User: The target is a restriction system protein with an Mrr-like N-terminal domain, from Hyphomicrobiales: MVNQNRTRETDLVDPALALIAKYGDEDLGLEISILARKLRELVNPTAADLLPLKGRKDDRLSQVIRNLVSHRTLEKKGLATYRTGESLVRGSYVLTEIGKASVKKSWANKLK

The starting binder is a nanobody: EVQLVESGGGLVQAGGSLRLSCVASGITLGNKPVAWYRQPPGNERDWVATIYYTLTFYADSVKGRFTVSRDNAKNTLYLQMNSLEPEDTATYYCWDNENDIWGQGTLVTVSS

Backbone model:
Amino acid sequence: MVNQNRTRETDLVDPALALIAKYGDEDLGLEISILARKLRELVNPTAADLLPLKGRKDDRLSQVIRNLVSHRTLEKKGLATYRTGESLVRGSYVLTEIGKASVKKSWANKLK
Amino acid sequence: EVQLVESGGGLVQAGGSLRLSCVASGITLGNKPVAWYRQPPGNERDWVATIYYTLTFYADSVKGRFTVSRDNAKNTLYLQMNSLEPEDTATYYCWDNENDIWGQGTLVTVSS
Repeated sequence: MVNQNRTRETDLVDPALALIAKYGDEDLGLEISILARKLRELVNPTAADLLPLKGRKDDRLSQVIRNLVSHRTLEKKGLATYRTGESLVRGSYVLTEIGKASVKKSWANKLK
Repeated sequence: EVQLVESGGGLVQAGGSLRLSCVASGITLGNKPVAWYRQPPGNERDWVATIYYTLTFYADSVKGRFTVSRDNAKNTLYLQMNSLEPEDTATYYCWDNENDIWGQGTLVTVSS
């Protein structure tokens, strides 16, 4: 039985790639704070996701979203490149070719 | 038993519109990636559109003309097709990636 009481960091990989593909600029990507907000809006939070964090004003889902960024999960998997500088307040993700292919493989696989 | 049943196909003049439906039973569509494909006469099945959560993706040939949507309360996937062209003539299928289930298709014929 798969435990779906809370959103795990690995559950956020595919939605994050989809959001970067949908809303990101081809060259500049999608800014991390925008990605985090859109992830929260996109996923349906569970009751466990909404549990408050001790000593913080936000919840477990916010922590999992922050962990996706701080653990460099998309970069380590070769799915996105992290960019900084210019007029970016926090930085952004640009999909790699592998990341673009992963998005299309997830839902455009015509062999299935 | 899991089934997808497409409907709404028919004969329409070029420039016209049709709305296809795909009703799922035995599974919940939810936020999963669900797609429309089409098979023109004598050709391979081609990807048309996908919905994942509230995100939508389209093949270049239909972008701006077709809109995919989902009504989770009715467990139904929709494809609104506008500005139809004779090249849109095909049997349209819905596909559930998770279970690898296809509908039986609904024929759309666009006459000039």

Where do they meet?

Model: All structures and binding outcomes here are computed predictions, not assay measurements. Numbering is sequential along each chain, not by an antibody scheme.

The binder's CDR2 covers a largely helical target patch of Pro15, Ala18, Leu19, Lys22, Tyr23, Leu42 and Val43. Residues from all three CDRs gather around target Trp107, while framework Tyr37 hydrogen-bonds to the target backbone just beyond it.

User: What happens if the binder changes proline 33 to glycine, tyrosine 52 to phenylalanine and tyrosine 53 to isoleucine?

Model: This design scores far below the start. Pro33 originally rests against target Trp107, Tyr52 against target Pro15 and Ala18, and Tyr53 against target Leu42 and Val43. The variant cannot be placed reliably, so its contacts are unknown, but smaller residues at 33 and 53 may bury less surface.

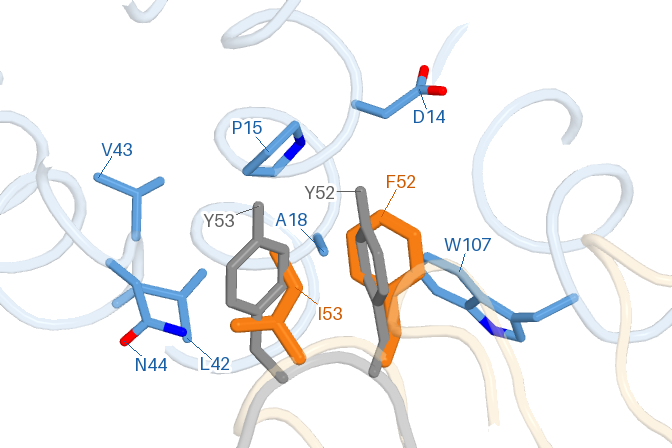
Tyrosine 52 to phenylalanine and tyrosine 53 to isoleucine, overlaid on the earlier pose near target Pro15 and Leu42, with old side chains gray, new ones orange and target residues blue. Each close-up shows one of several predicted models, with close polar atoms joined by dashes; some don't hold up in repeat predictions, and the text doesn't count them.

User: And threonine 50 to asparagine, tyrosine 52 to lysine and aspartate 100 to asparagine?

Model: Binding is predicted to be much weaker than at the start, with no dependable pose. Thr50 hydrogen-bonds to the backbone of target Trp107, whereas Asp100 only grazes target Lys112. Lysine's charge may suit the nonpolar spot under Tyr52 poorly.

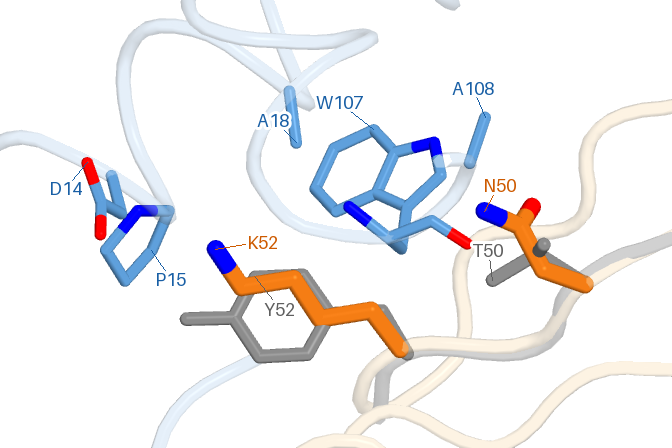
Tyrosine 52 to lysine and threonine 50 to asparagine, near target Pro15 and Trp107.

User: What about threonine 50 to tyrosine, tyrosine 53 to alanine and tryptophan 95 to alanine?

Model: It scores far below the start. The alanines remove rings that cover target Leu42 and Val43 from position 53, and target Trp107 and Asn109 from 95, perhaps explaining why no clear pose emerges.

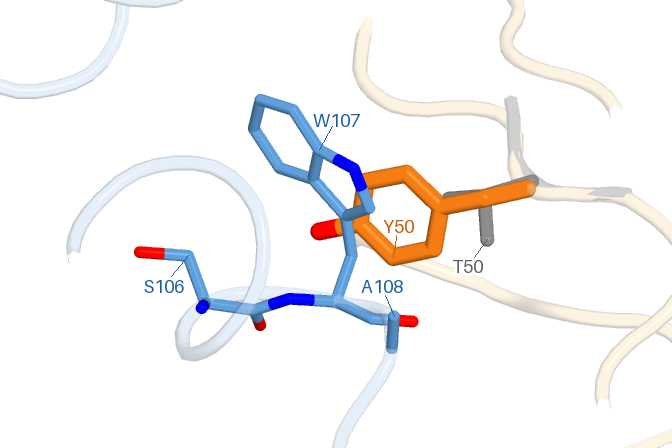
Threonine 50 to tyrosine, near target Trp107.

User: Leucine 55 to arginine, phenylalanine 57 to histidine and aspartate 100 to glutamate?

Model: This design is predicted to bind far more weakly than the start, and its placement is uncertain. Leu55 nestles among target Ala18, Leu19, Tyr23 and Leu42, with Phe57 alongside. That greasy surface probably disfavors more polar replacements.

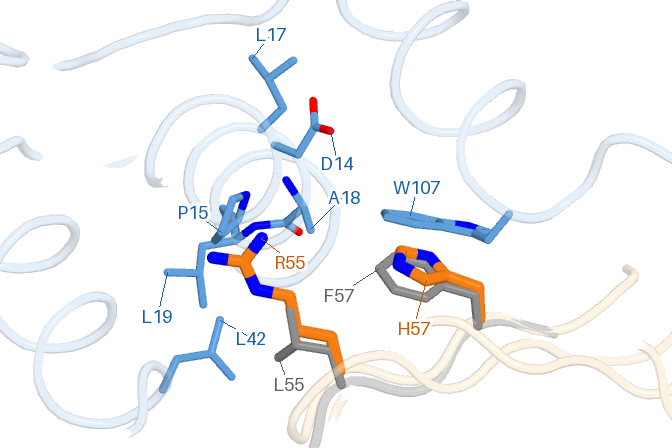
Leucine 55 to arginine and phenylalanine 57 to histidine, near target Ala18 and Leu19.

User: Tyrosine 52 to leucine, phenylalanine 57 to leucine and tryptophan 95 to tyrosine?

Model: The result scores far below the start. Phe57 and Trp95 both lean on target Trp107, and smaller side chains might loosen that cluster, though there is no trustworthy pose to show it.

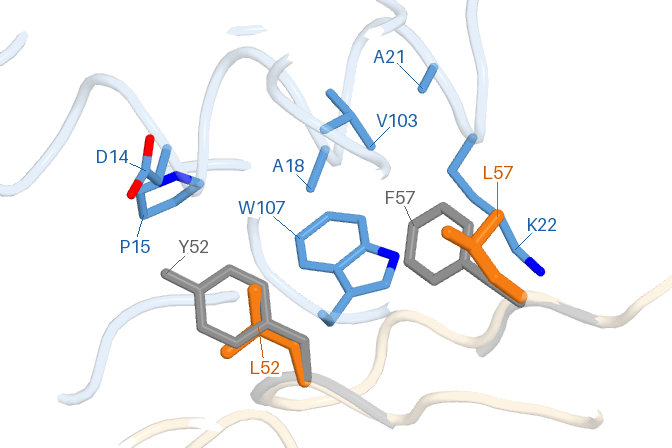
Phenylalanine 57 to leucine and tyrosine 52 to leucine, near target Ala18 and Trp107.

User: How about proline 33 to methionine, tyrosine 52 to valine and phenylalanine 57 to isoleucine?

Model: This design is predicted to bind far more tightly and becomes the best design so far, carrying all three substitutions forward. The pose shifts. In CDR1, Met33 lies against target Asp14 and Val103, where proline met Trp107. Val52 keeps target Pro15 and trades Ala18 for Asp14. Ile57 retains target Ala18 and Lys22 but leaves Trp107.

Elsewhere, binder Tyr37 moves its hydrogen bond from the backbone of target Ala108 to that of Lys105, and binder Trp47 settles against target Lys104. Binder Thr50 and Asn97 lose their contacts with target Trp107 and Ser106, respectively. Flexible methionine and compact branched side chains may permit a closer fit, but no substitution can be credited alone.

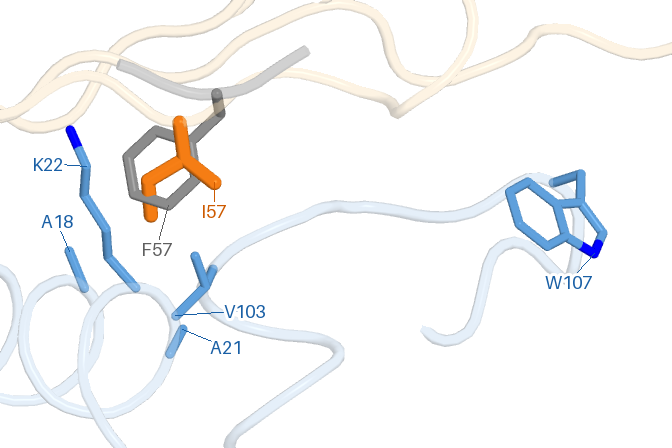
Phenylalanine 57 to isoleucine, near target Ala18 and Lys22.

User: From there, methionine 33 to tryptophan, threonine 50 to phenylalanine and threonine 56 to tryptophan?

Model: It scores far below the best design so far and lacks a reliable pose. Met33 and Thr50 both meet target Val103, and Thr56's backbone bonds to target Lys22. Large rings may crowd these spots, and phenylalanine cannot supply Thr50's side-chain hydrogen bond.

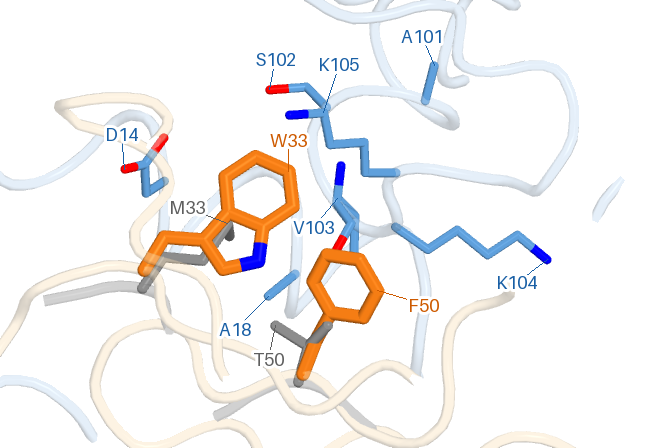
Methionine 33 to tryptophan and threonine 50 to phenylalanine, near target Asp14 and Val103.

User: Threonine 50 to alanine, tyrosine 53 to tryptophan and tryptophan 95 to phenylalanine?

Model: Much weaker binding is predicted, with the new contacts unresolved. Alanine lacks the hydroxyl that bonds to target Val103. The ring swaps could also disturb Tyr53's fit on target Pro15, Leu42 and Val43, and Trp95's on target Lys105.

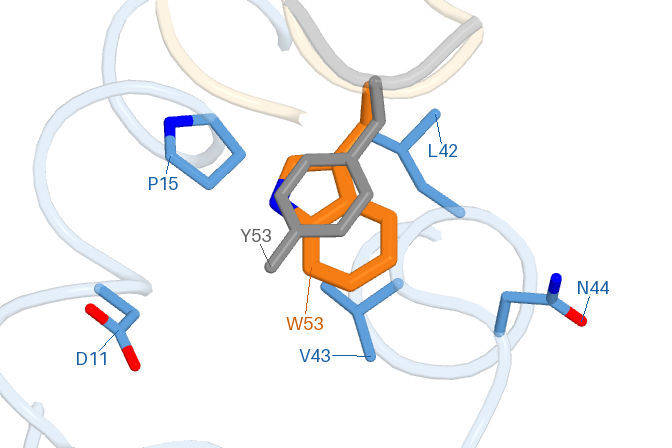
Tyrosine 53 to tryptophan, near target Pro15, Leu42 and Val43.

User: Valine 52 to tyrosine, tyrosine 53 to aspartate and asparagine 97 to lysine?

Model: This combination scores far below the best design so far, without a clear pose. Bulk returns beside target Asp14 and Pro15, a charge replaces Tyr53's ring, and the asparagine that hydrogen-bonds to target Asp14 disappears. Any of these could contribute.

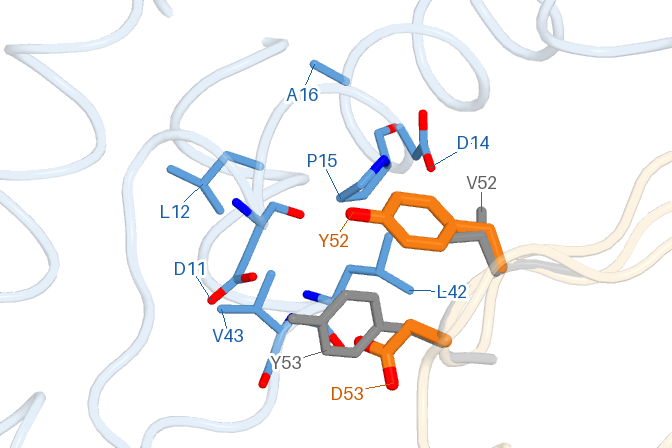
Valine 52 to tyrosine and tyrosine 53 to aspartate, near target Asp14 and Pro15.

User: What of leucine 55 to glutamine, glutamate 98 to tyrosine and aspartate 100 to threonine?

Model: The design is predicted to bind far more weakly and cannot be placed with confidence. Glu98 has no stable contact to lose, but Asp100 has a salt bridge to target Lys105. Glutamine is plausibly too polar for Leu55's seat around target Leu19.

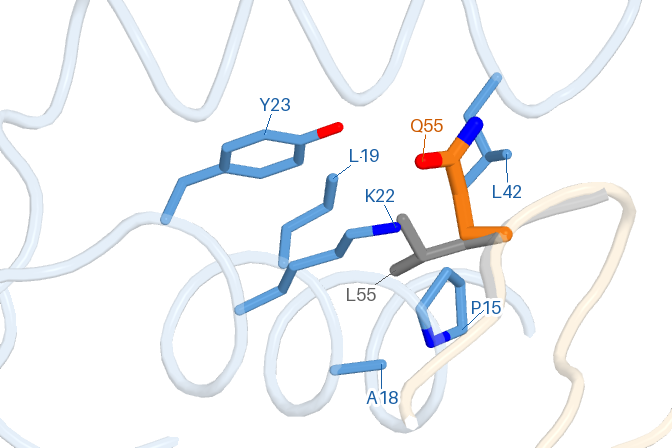
Leucine 55 to glutamine, near target Leu19, Tyr23 and Leu42.

User: Threonine 54 to arginine, isoleucine 57 to phenylalanine and asparagine 97 to aspartate?

Model: It scores far below the best design so far, its pose uncertain. Thr54 only brushes target Leu42. Phenylalanine may fit poorly against target Ala18 and Lys22 after the shift, and target Asp14 could repel the new aspartate.

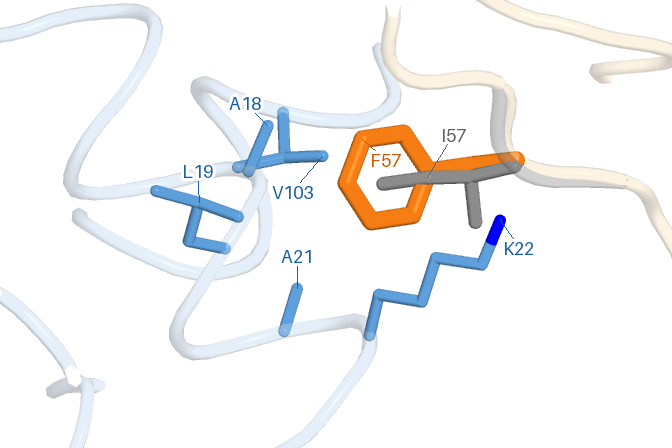
Isoleucine 57 to phenylalanine, near target Ala18 and Lys22.

User: Asparagine 31 to histidine, threonine 54 to serine and aspartate 100 to tyrosine?

Model: This one scores above the best design so far and replaces it, so all three substitutions stay. Neither residue at 31 makes a lasting contact, and Ser54 skims target Leu42 as threonine does. Tyr100 only grazes target Lys105, giving up the salt bridge. The contacts do not explain the gain, but that bridge appears dispensable.

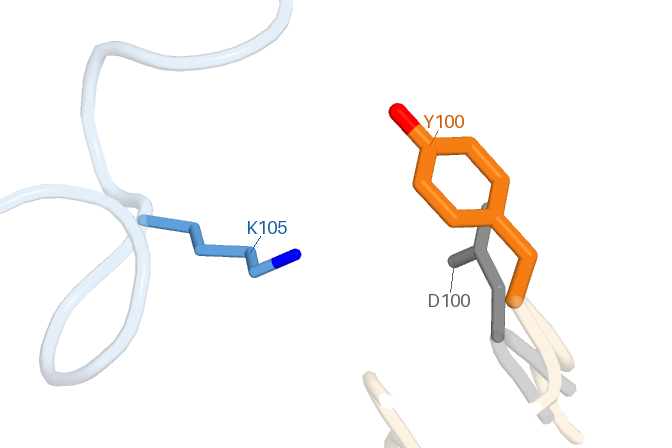
Aspartate 100 to tyrosine, near target Lys105.

User: And tyrosine 53 to histidine, serine 54 to valine and threonine 56 to proline?

Model: Predicted binding is far weaker, with no settled pose. Histidine offers target Pro15, Leu42 and Val43 less nonpolar surface, and proline may distort the backbone that bonds to target Lys22.

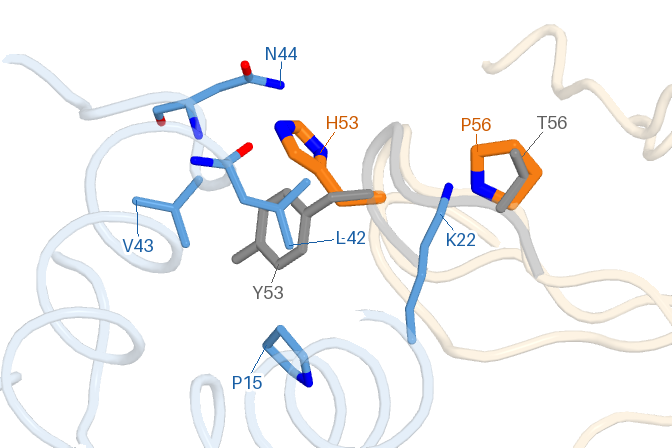
Tyrosine 53 to histidine and threonine 56 to proline, near target Lys22 and Leu42.

User: Threonine 50 to serine, isoleucine 57 to alanine and asparagine 97 to glycine?

Model: Together they score far below the best design so far, leaving the placement unclear. Serine keeps a hydroxyl, and Asn97 now only brushes target Ser102, so lost cover over target Ala18 and Lys22 is one plausible cause.

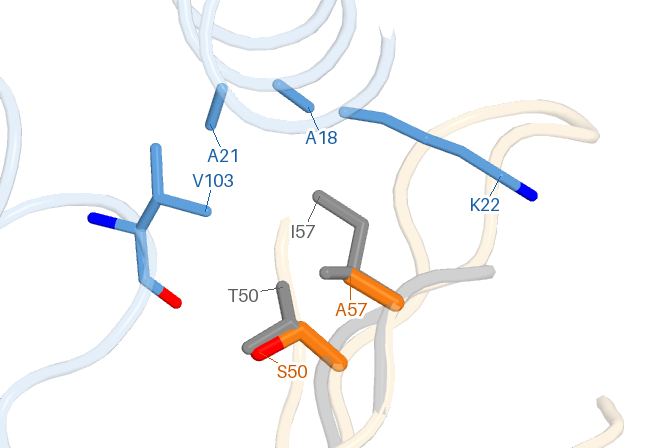
Isoleucine 57 to alanine and threonine 50 to serine, near target Ala18 and Val103.

User: Methionine 33 to asparagine, tryptophan 95 to aspartate and tyrosine 100 to glutamate?

Model: This design is predicted to bind much more weakly and has no dependable pose. Trp95 and Tyr100 touch target Lys105 only lightly. Short, polar asparagine probably cannot match Met33's packing against target Asp14 and Val103.

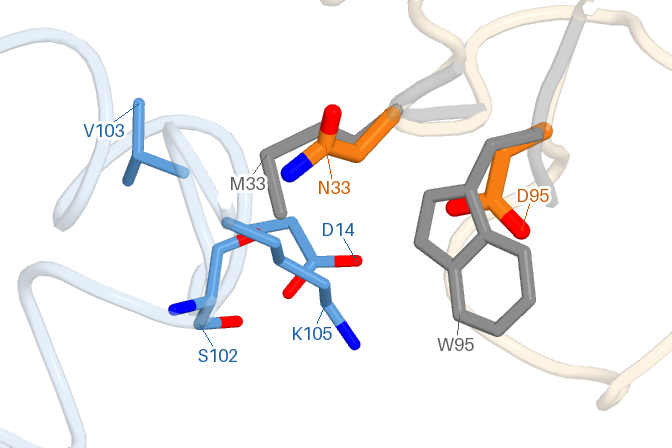
Methionine 33 to asparagine and tryptophan 95 to aspartate, near target Val103 and Lys105.

User: How about methionine 33 to proline, tyrosine 53 to phenylalanine and isoleucine 57 to phenylalanine?

Model: It scores far below the best design so far, with its contacts unresolved. The starting residues at 33 and 57 may not suit the shifted fit against target Val103 and Ala18, though losing Tyr53's hydroxyl could also matter.

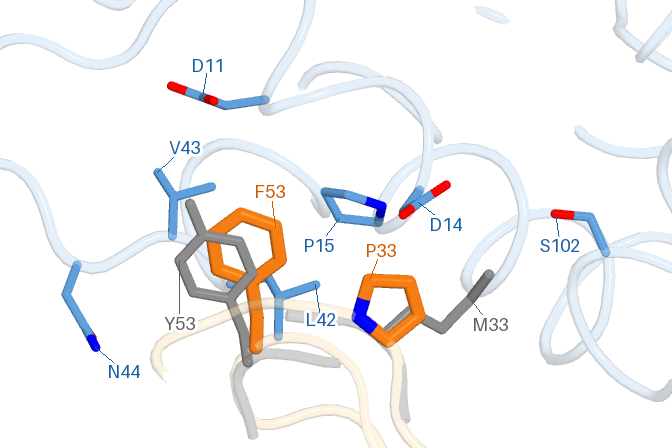
Tyrosine 53 to phenylalanine and methionine 33 to proline, near target Asp14 and Leu42.

User: Threonine 50 to tyrosine, serine 54 to valine and isoleucine 57 to tryptophan?

Model: Far weaker binding is predicted, and no reliable pose emerges. Large rings may not fit where Thr50 bonds to target Val103 and Ile57 meets target Ala18 and Lys22.

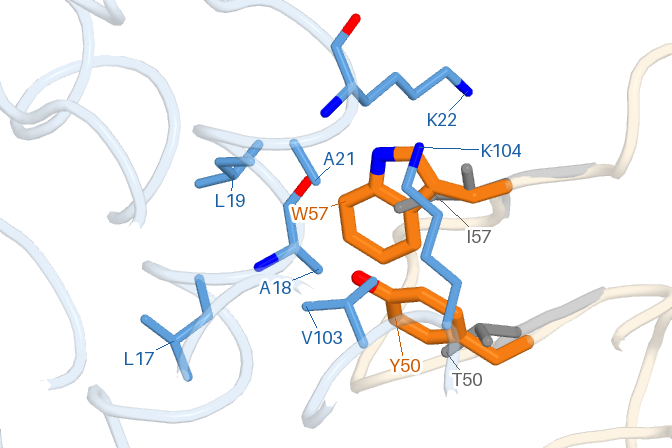
Isoleucine 57 to tryptophan and threonine 50 to tyrosine, near target Lys22 and Val103.

User: Which design is best overall?

Model: The one with His31, Met33, Val52, Ser54, Ile57 and Tyr100, which scores far above the start and has a confidently predicted interface: EVQLVESGGGLVQAGGSLRLSCVASGITLGHKMVAWYRQPPGNERDWVATIVYSLTIYADSVKGRFTVSRDNAKNTLYLQMNSLEPEDTATYYCWDNENYIWGQGTLVTVSS

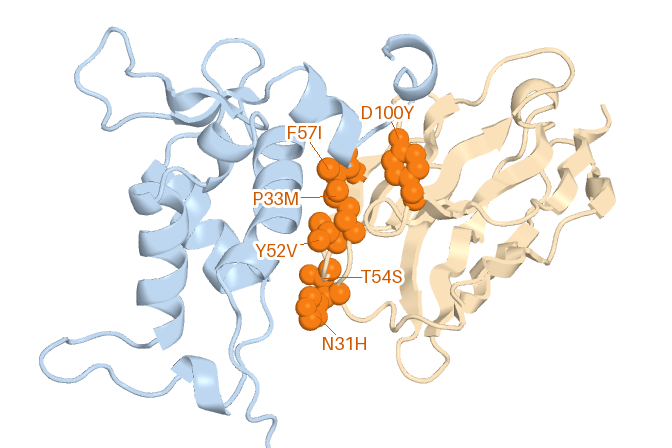
The final complex, target pale blue and binder pale orange, with side chains that differ from the start as orange spheres.

User: What does this target want from a binder?

Model: The predictions favor a hydrophobic CDR2: compact Val52 on target Asp14 and Pro15, aromatic Tyr53 over target Pro15, Leu42 and Val43, and aliphatic Leu55 and Ile57 along the target helix bearing Ala18 and Lys22. Flexible Met33 reaches target Val103, and Trp47 rests on target Lys104. The hydroxyls of Thr50 and Tyr37 bond to the target backbone at Val103 and Lys105, while Thr56's backbone holds target Lys22.

They disfavor charged or more polar residues at binder positions 53 and 55 and, in this pose, large rings at 33, 50 and 57. Because the substitutions come in groups, each single-position preference remains an inference.